Scientist: The binder covers a surface of a DUF1905 domain-containing protein that runs from strands bearing aromatic and aliphatic side chains, across lysine-bearing loops, to helices rich in basic residues and tyrosines.

The target sequence is: MVDFTCTIKKFGQQGEKTGWTYIEVPEAIASELLPGNKKSFRVKGFLDNYSFASFALIPIGGGDFILPINGSVRKILGKGKGATLQVKMEVDTTPVTLSPELIQCLSDEPSALAYFNKLPGSHQKYYSRWVESAKTVETKAKRIAQTVTACARGQHYGEMMRSLKEEKNKLGK

The starting design, a helical minibinder of 65 residues, is: MKYFLLFFSFLDEDEFNYLMEMLADLSEETFPEVMRLADEAGESGEKSEYEETLEKIEKLSLEDQ

Backbone model:
């Protein structure tokens, strides 16, 4: 487990639609976690007192990595760009499983299930993670229905998300 | 120069989360190609090109696995 202090940084000034932030994980620290590794990998641990699992470290060259920090995590931390963050983390090797509720609902729509099963495992996991990231039972049920509908139309996750964004733009002025 | 960080900043929250998940799963052969595409898009700075770039990356991700 590595333990270090860092500063929260913000992705560039121009495309700041969401206010995404990150921390840098320099080569020396990444090497302690996985010596000689240059690929993305998952970590678990703590950001200050916030417990996390399955966060991805993304390579940025030279053996350095970044850890993206989304708005939900920043809200819990009460911190943003320029703030100091205490990081404790280790490699997370926990296997990712598909949402049981999603699979059950897909099974009720044979054409949707058939399409979902043809997707690469990574793209099945994008749907499943999206469903399971819902904060309420109502949102989870909505995302399951949206996934079943998209799969019945032959859409992978990226296509479904773009379709939903287009519908939202036409309706939400 | 790390122009791909600028490309990441053009994405909305859902697109960003999706890209980060794709990057986390890519093979050693595909990851450098994806990062080159992201870097080129960030260097150009043209917002109209980022959607095309994301779709190219997505195709590589679908074919990688």

How are its mutants judged?

Colleague: All structures and all shifts in binding come from computation, not measurement. Each mutant is compared with the template, the best design so far, and its edits carry forward only if it replaces that template.

Scientist: What does F16N do in the binder's second helix?

Colleague: It is predicted to be harmless, and the template stays. The phenylalanine lies against target W20 and P68, while asparagine reaches only W20. That suggests a large ring is dispensable here.

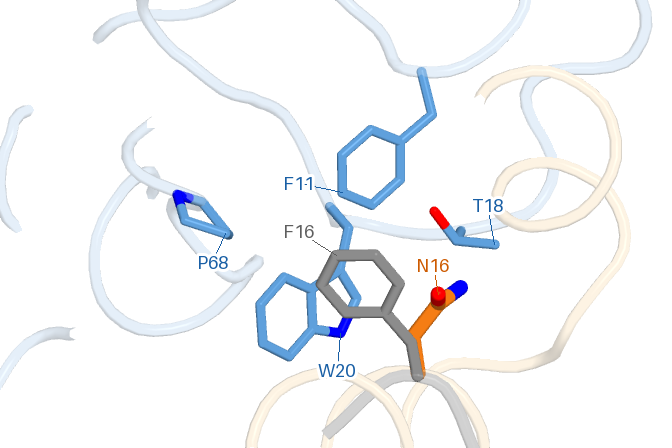
F16N, with the old side chain in gray, the new one in orange, and target F11, T18, W20 and P68 in blue. The close-ups each come from a single predicted structure, whose polar contacts are dashed; the text follows the consensus of the predictions, so the two can differ.

Scientist: And E58Y, in the fourth helix?

Colleague: Computed binding goes down sharply. The glutamate rests against target H156 and forms a salt bridge with target R162. Tyrosine keeps the histidine contact and adds target G158, but cannot supply a negative charge for the arginine, which probably explains the loss.

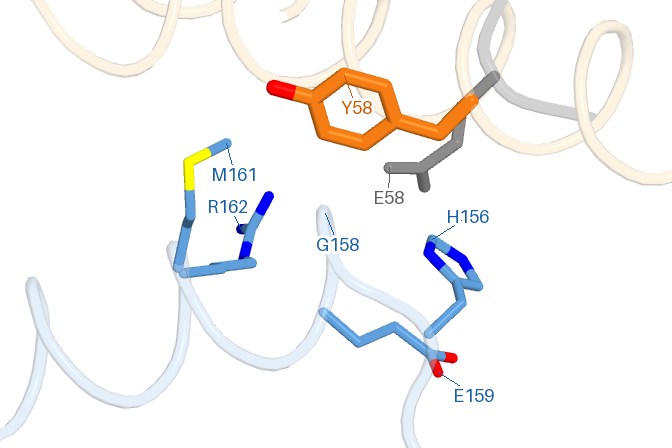
E58Y beside target H156, G158 and R162.

Scientist: What about A24W, in the second helix?

Colleague: The modelled interface deteriorates badly. Alanine only grazes target S40, R42, A56 and I58. Tryptophan presses against target F41 and R42, but binder F10 loses target G15 and binder E28 loses target K39. The indole may be too bulky to fit without disturbing other contacts.

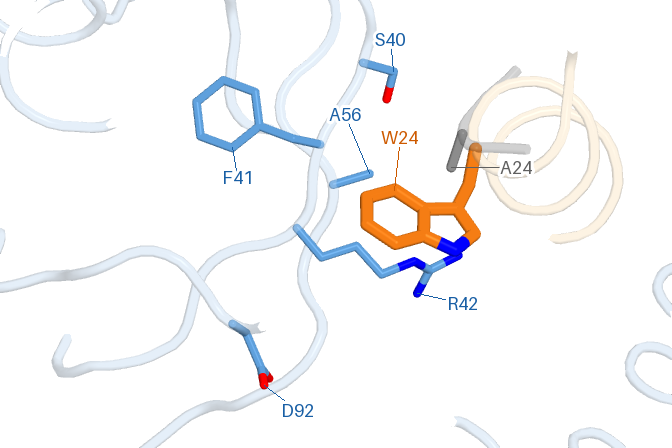
A24W with target S40, F41, R42 and A56.

Scientist: Suppose F4I in the first helix comes with E13W and L23V in the second.

Colleague: That set is predicted to be harmful. Binder I4 still meets target I60, and W13 extends its position's contact with target W20 to P68 and N70. Binder V23 loses the leucine's packing against target I58 and its backbone hydrogen bond to target S40. The binder also shifts, and its D12 and E15 lose their salt bridges to target K165. No single edit can be blamed.

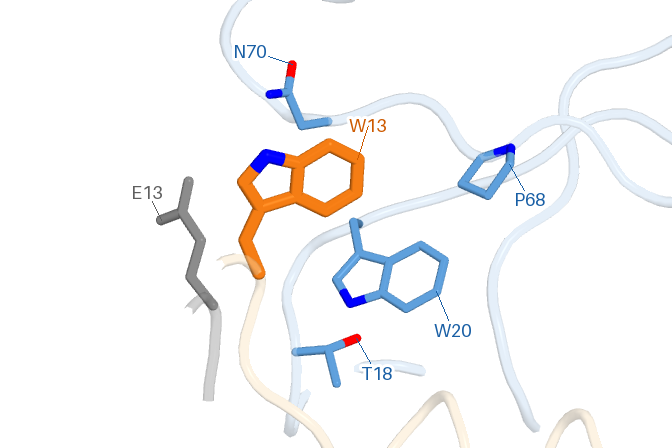
E13W near target W20, P68 and N70.

Scientist: How do S9E, L23G and E58F fare together?

Colleague: Computed binding goes down a long way. In the first helix, E9 keeps the serine's contact with target F11 and adds hydrogen bonds to the backbone of target G12 and Q13. However, binder G23 gives up the leucine's contacts, and glycine tends to destabilize helices. Binder F58 loses the bridge to target R162, as tyrosine does, so that may again contribute.

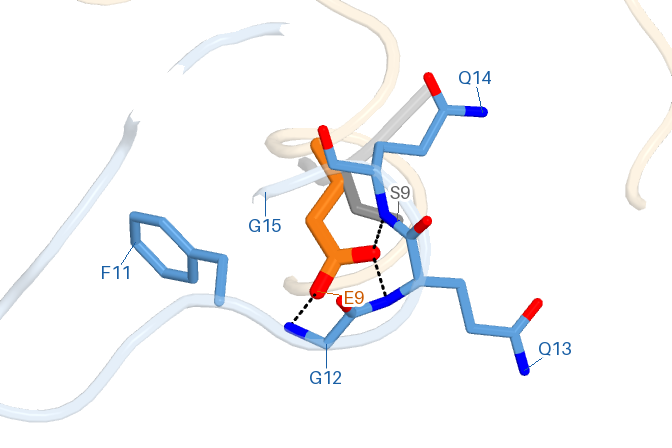
S9E alongside target F11, G12 and Q13.

Scientist: What happens with K2I, F16E and E28D?

Colleague: The modelled interface holds about level, so the template stays. Near the binder's N-terminus, I2 settles against target I60, which the lysine hardly reaches. Binder E16 loses target P68 but hydrogen-bonds to target W20, and loop residue D28 still meets target K39. Again, binder position 16 seems to tolerate a polar side chain.

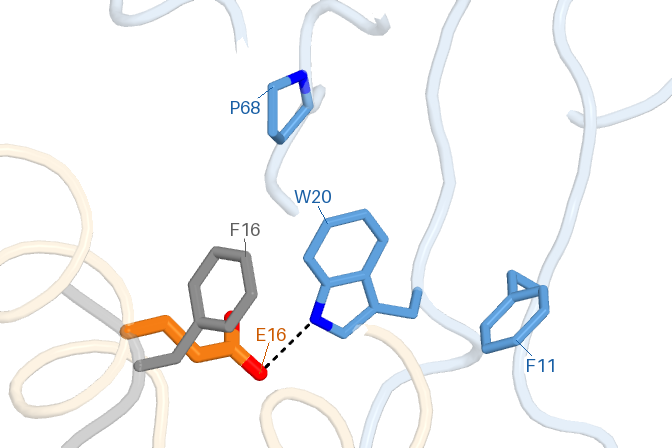
F16E with target F11, W20 and P68.

Scientist: And A24T?

Colleague: Computed binding goes up, and this mutant becomes the template. Where alanine makes only glancing contact, threonine nestles against target S40, F41, R42 and A56. Binder F4 gains target I58 as binder L23 loses it, and binder M20 gains target A56. Given the tryptophan result, this site seems to have room for only a modest increase in size.

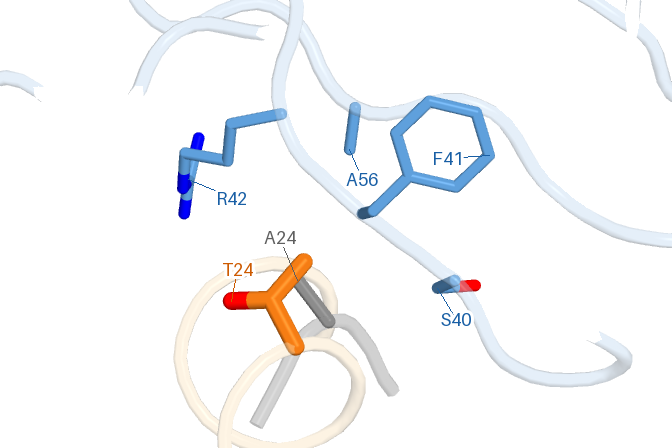
A24T among target S40, F41, R42 and A56.

Scientist: With T24 in the binder, what do M20Y, D25T and L26D do to the second helix and the following loop?

Colleague: They are predicted to be very harmful. Binder Y20 keeps the methionine's contacts with target A56 and I58, adding P68 and a hydrogen bond to the A56 backbone. But binder T25 only brushes target S122, where the aspartate sits closely, and D26 trades a backbone hydrogen bond to target K39 for a bond to target Y126. Binder F4 and F8 also leave target I58, so the scattered losses may outweigh the local gains.

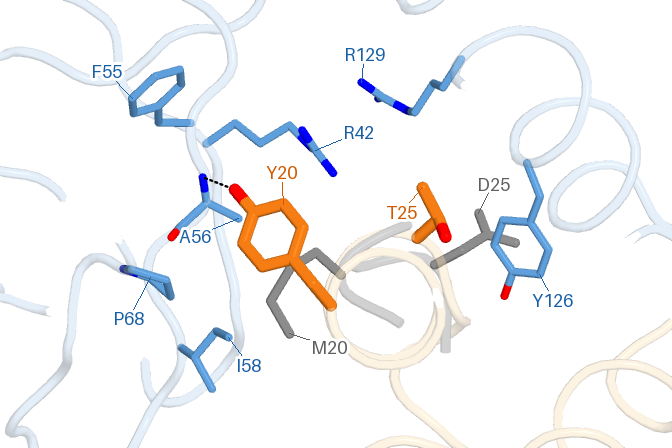
M20Y and D25T with target R42, A56, I58, P68 and Y126.

Scientist: What about S61Y alone, in the fourth helix?

Colleague: The modelled interface deteriorates. Serine hydrogen-bonds to target H123. Tyrosine instead bonds to target S122 and lies across P120, S122 and H123. Meanwhile binder D25 loses target S122 and binder L62 loses target H156, so the ring may be displacing its neighbours.

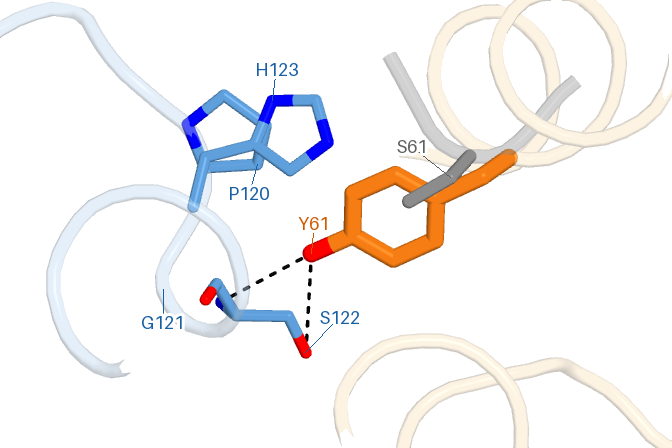
S61Y beside target P120, S122 and H123.

Scientist: And S61Y combined with L26M and L62E?

Colleague: Computed binding goes down steeply. Binder M26 preserves the backbone bond to target K39, while Y61 bonds to target S122 and Y126 in place of H123. Binder E62 hydrogen-bonds to target H156 but gives up the leucine's fit against target P120, H123 and H156. A carboxylate is plausibly a poor cover for those rings, though its effect is not isolated.

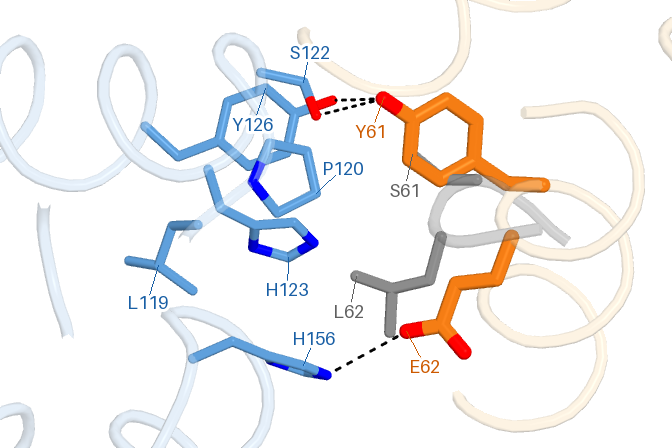
S61Y and L62E with target P120, S122, H123, Y126 and H156.

Scientist: What comes of F8L in the first helix, with L11H and D12E in the loop after it?

Colleague: The combination is predicted to be harmful. Binder F8 lies against target W20 and I58 and makes a backbone hydrogen bond to W20, whereas leucine only skims both. Binder position 11 stays marginal, and position 12 goes from faint contact to nothing steady. That makes the lost phenylalanine the likeliest cause.

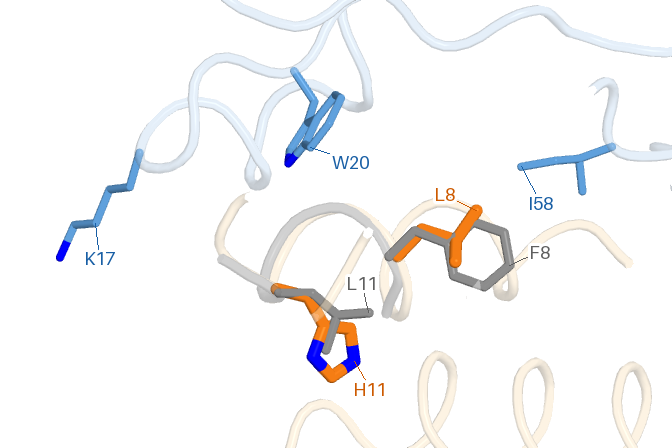
F8L and L11H near target K17, W20 and I58.

Scientist: How about Y18L, F31I and L62V?

Colleague: The modelled interface deteriorates severely. In the second helix, Y18 touches target H123, Y126, Y157 and G158 and hydrogen-bonds to the G158 backbone; leucine retains only Y126. In the third helix, I31 keeps target K39 and P59 but loses S40, and binder V62 no longer reaches target P120. All three side chains shrink, so the cost may be shared.

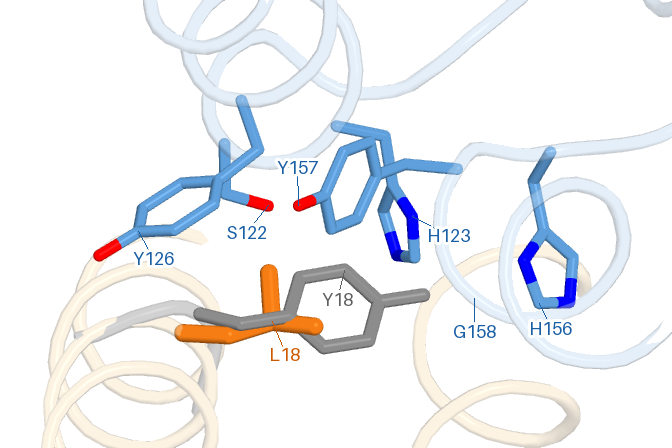
Y18L with target H123, Y126, Y157 and G158.

Scientist: And N17V, E28I and L62H?

Colleague: These are predicted to be strongly harmful. Binder position 17 has no lasting target contact either way, and I28 meets target K39 as the glutamate does. Binder H62 keeps target P120 but loses H123 and H156, while neighbouring binder S61 loses its hydrogen bond to target H123. The damage plausibly centres on this end of the fourth helix.

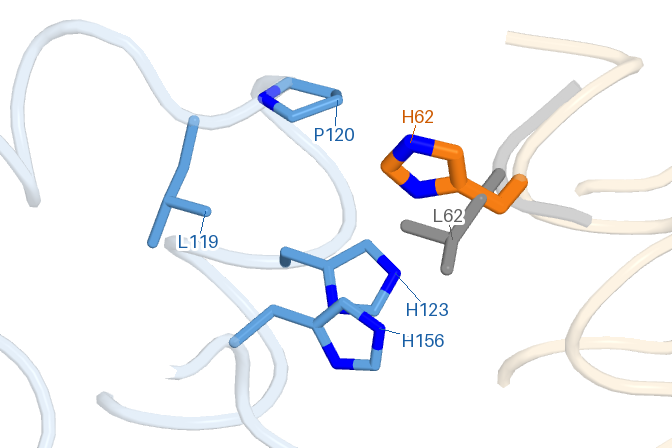
L62H beside target P120, H123 and H156.

Scientist: What does F31H do by itself?

Colleague: Computed binding is about unchanged, and the template keeps its phenylalanine. Histidine covers the same target residues, K39, S40 and P59, and adds hydrogen bonds to S40. Either ring seems to serve, perhaps because the new bonds only repay the cost of taking polar groups out of water.

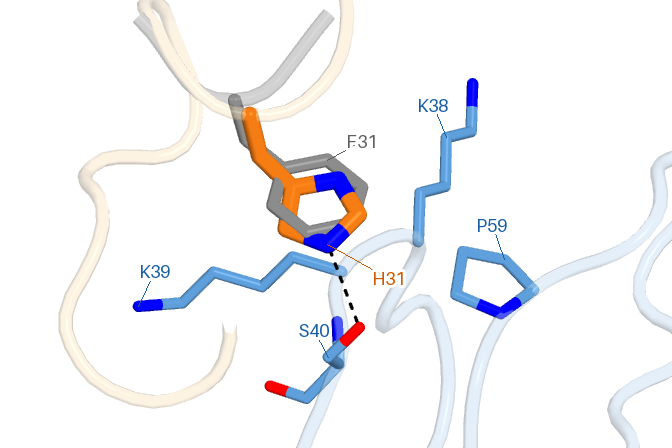
F31H with target K39, S40 and P59.

Scientist: What about F8L with D14E and S61D?

Colleague: Computed binding goes down. This time binder L8 keeps target W20 and the backbone bond, but loses target I58. Binder E14 reaches target M161 from a previously marginal position, and D61 swaps the serine's bond to target H123 for one to target Y126. Binder K2 and F4 also leave target I60, so either end of the binder could be responsible.

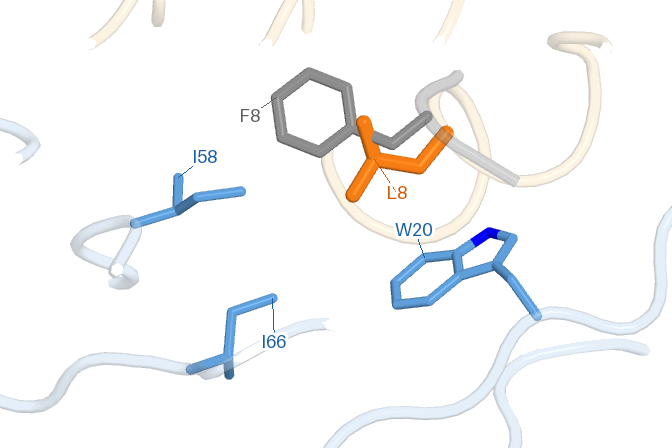
F8L near target W20, I58 and I66.

Scientist: And F8M, E21F and L62F?

Colleague: The modelled interface deteriorates. Binder M8 keeps target I58 and gains F11, but loses both the packing and the backbone bond with target W20. In the second helix, F21 lies against target Y126 and R129 as the glutamate does, without its salt bridge to R129. Binder F62 retains the leucine's partners. Losing the tryptophan contact is a plausible cause, but the edits cannot be separated.

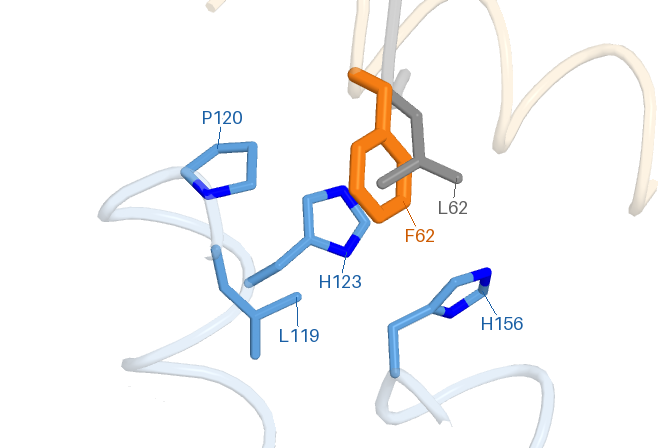
L62F with target P120, H123 and H156.

Scientist: What does F8H do alone?

Colleague: It is predicted to be harmful. Histidine touches target F11 and W20, but loses target I58 and the backbone bond to W20, while binder F4 slips off target I60. This mutant isolates binder position 8, and suggests that a hydrophobic ring is best at spanning the target's tryptophan and isoleucine.

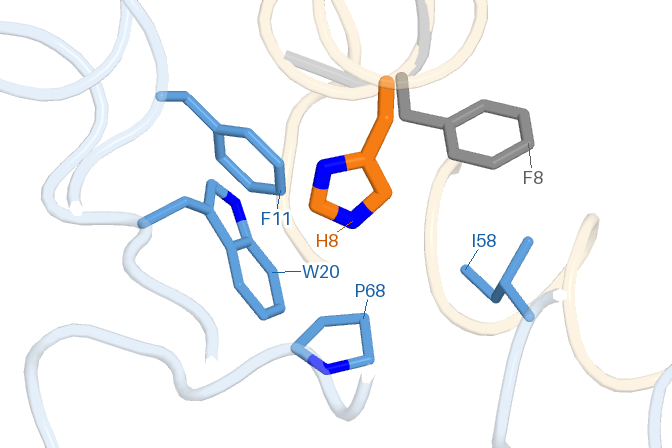
F8H among target F11, W20 and I58.

Scientist: How do L5M, E21F and D25E fare?

Colleague: The modelled interface improves, and this mutant becomes the template. In the first helix, leucine meets only target F11, while the longer, flexible M5 also reaches target Y22 and I66. Binder F21 gives up the salt bridge to target R129 but spreads over target V96, K125, Y126 and R129. Binder E25 keeps target S122 and, with its extra methylene, forms salt bridges to target R42 and K125. Binder T24 also gains a hydrogen bond to that arginine. E21F appears in a losing mutant too, and the credit here belongs to the set.

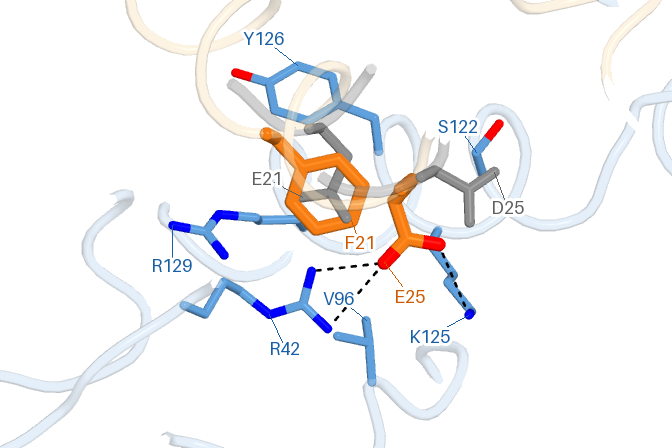
E21F and D25E with target R42, V96, S122, K125, Y126 and R129.

Scientist: Which design is best overall?

Colleague: That last template, carrying L5M, E21F, A24T and D25E. Its computed binding is far above that of the starting design, and its interface is predicted with confidence.

Its sequence is: MKYFMLFFSFLDEDEFNYLMFMLTELSEETFPEVMRLADEAGESGEKSEYEETLEKIEKLSLEDQ

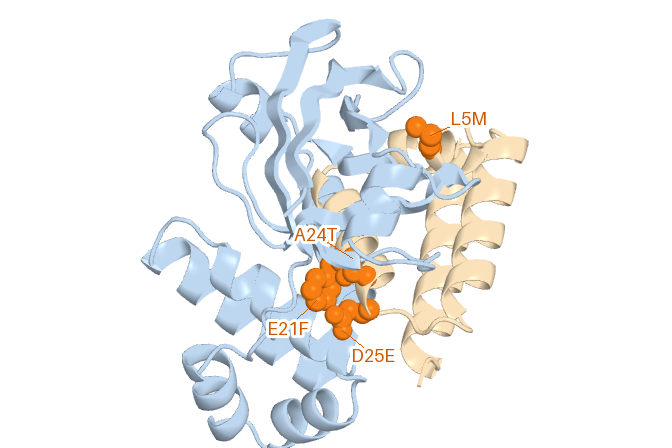
The whole final complex, with the target in pale blue, the binder in pale orange and the side chains that differ from the start as orange spheres.

Scientist: So what does this target want from a binder?

Colleague: Over the target's strands, the predictions favor hydrophobic side chains: phenylalanine at binder position 8 against target W20 and I58, with binder F4 and M5 alongside. At binder position 24 they favor a compact threonine beside target S40, F41, R42 and A56.

Around the target's helices, they favor close packing bordered by acidic residues. Binder Y18 and F21 lie against target Y126, binder S61 bonds to target H123, and binder L62 covers target P120, H123 and H156. Binder E58 pairs with target R162, and binder E25 with target R42 and K125. The support for binder positions 4, 5, 18, 21, 25 and 62 comes only from contacts and combined edits, so it is less certain.

Binder positions 16 and 31 tolerate some polar replacements. The predictions argue against a bulky ring at binder position 24 or 61, losing the charge at 58 or replacing the phenylalanine at 8, and more tentatively against shrinking 18 or making 62 polar. They favor added reach where the main existing contacts survive.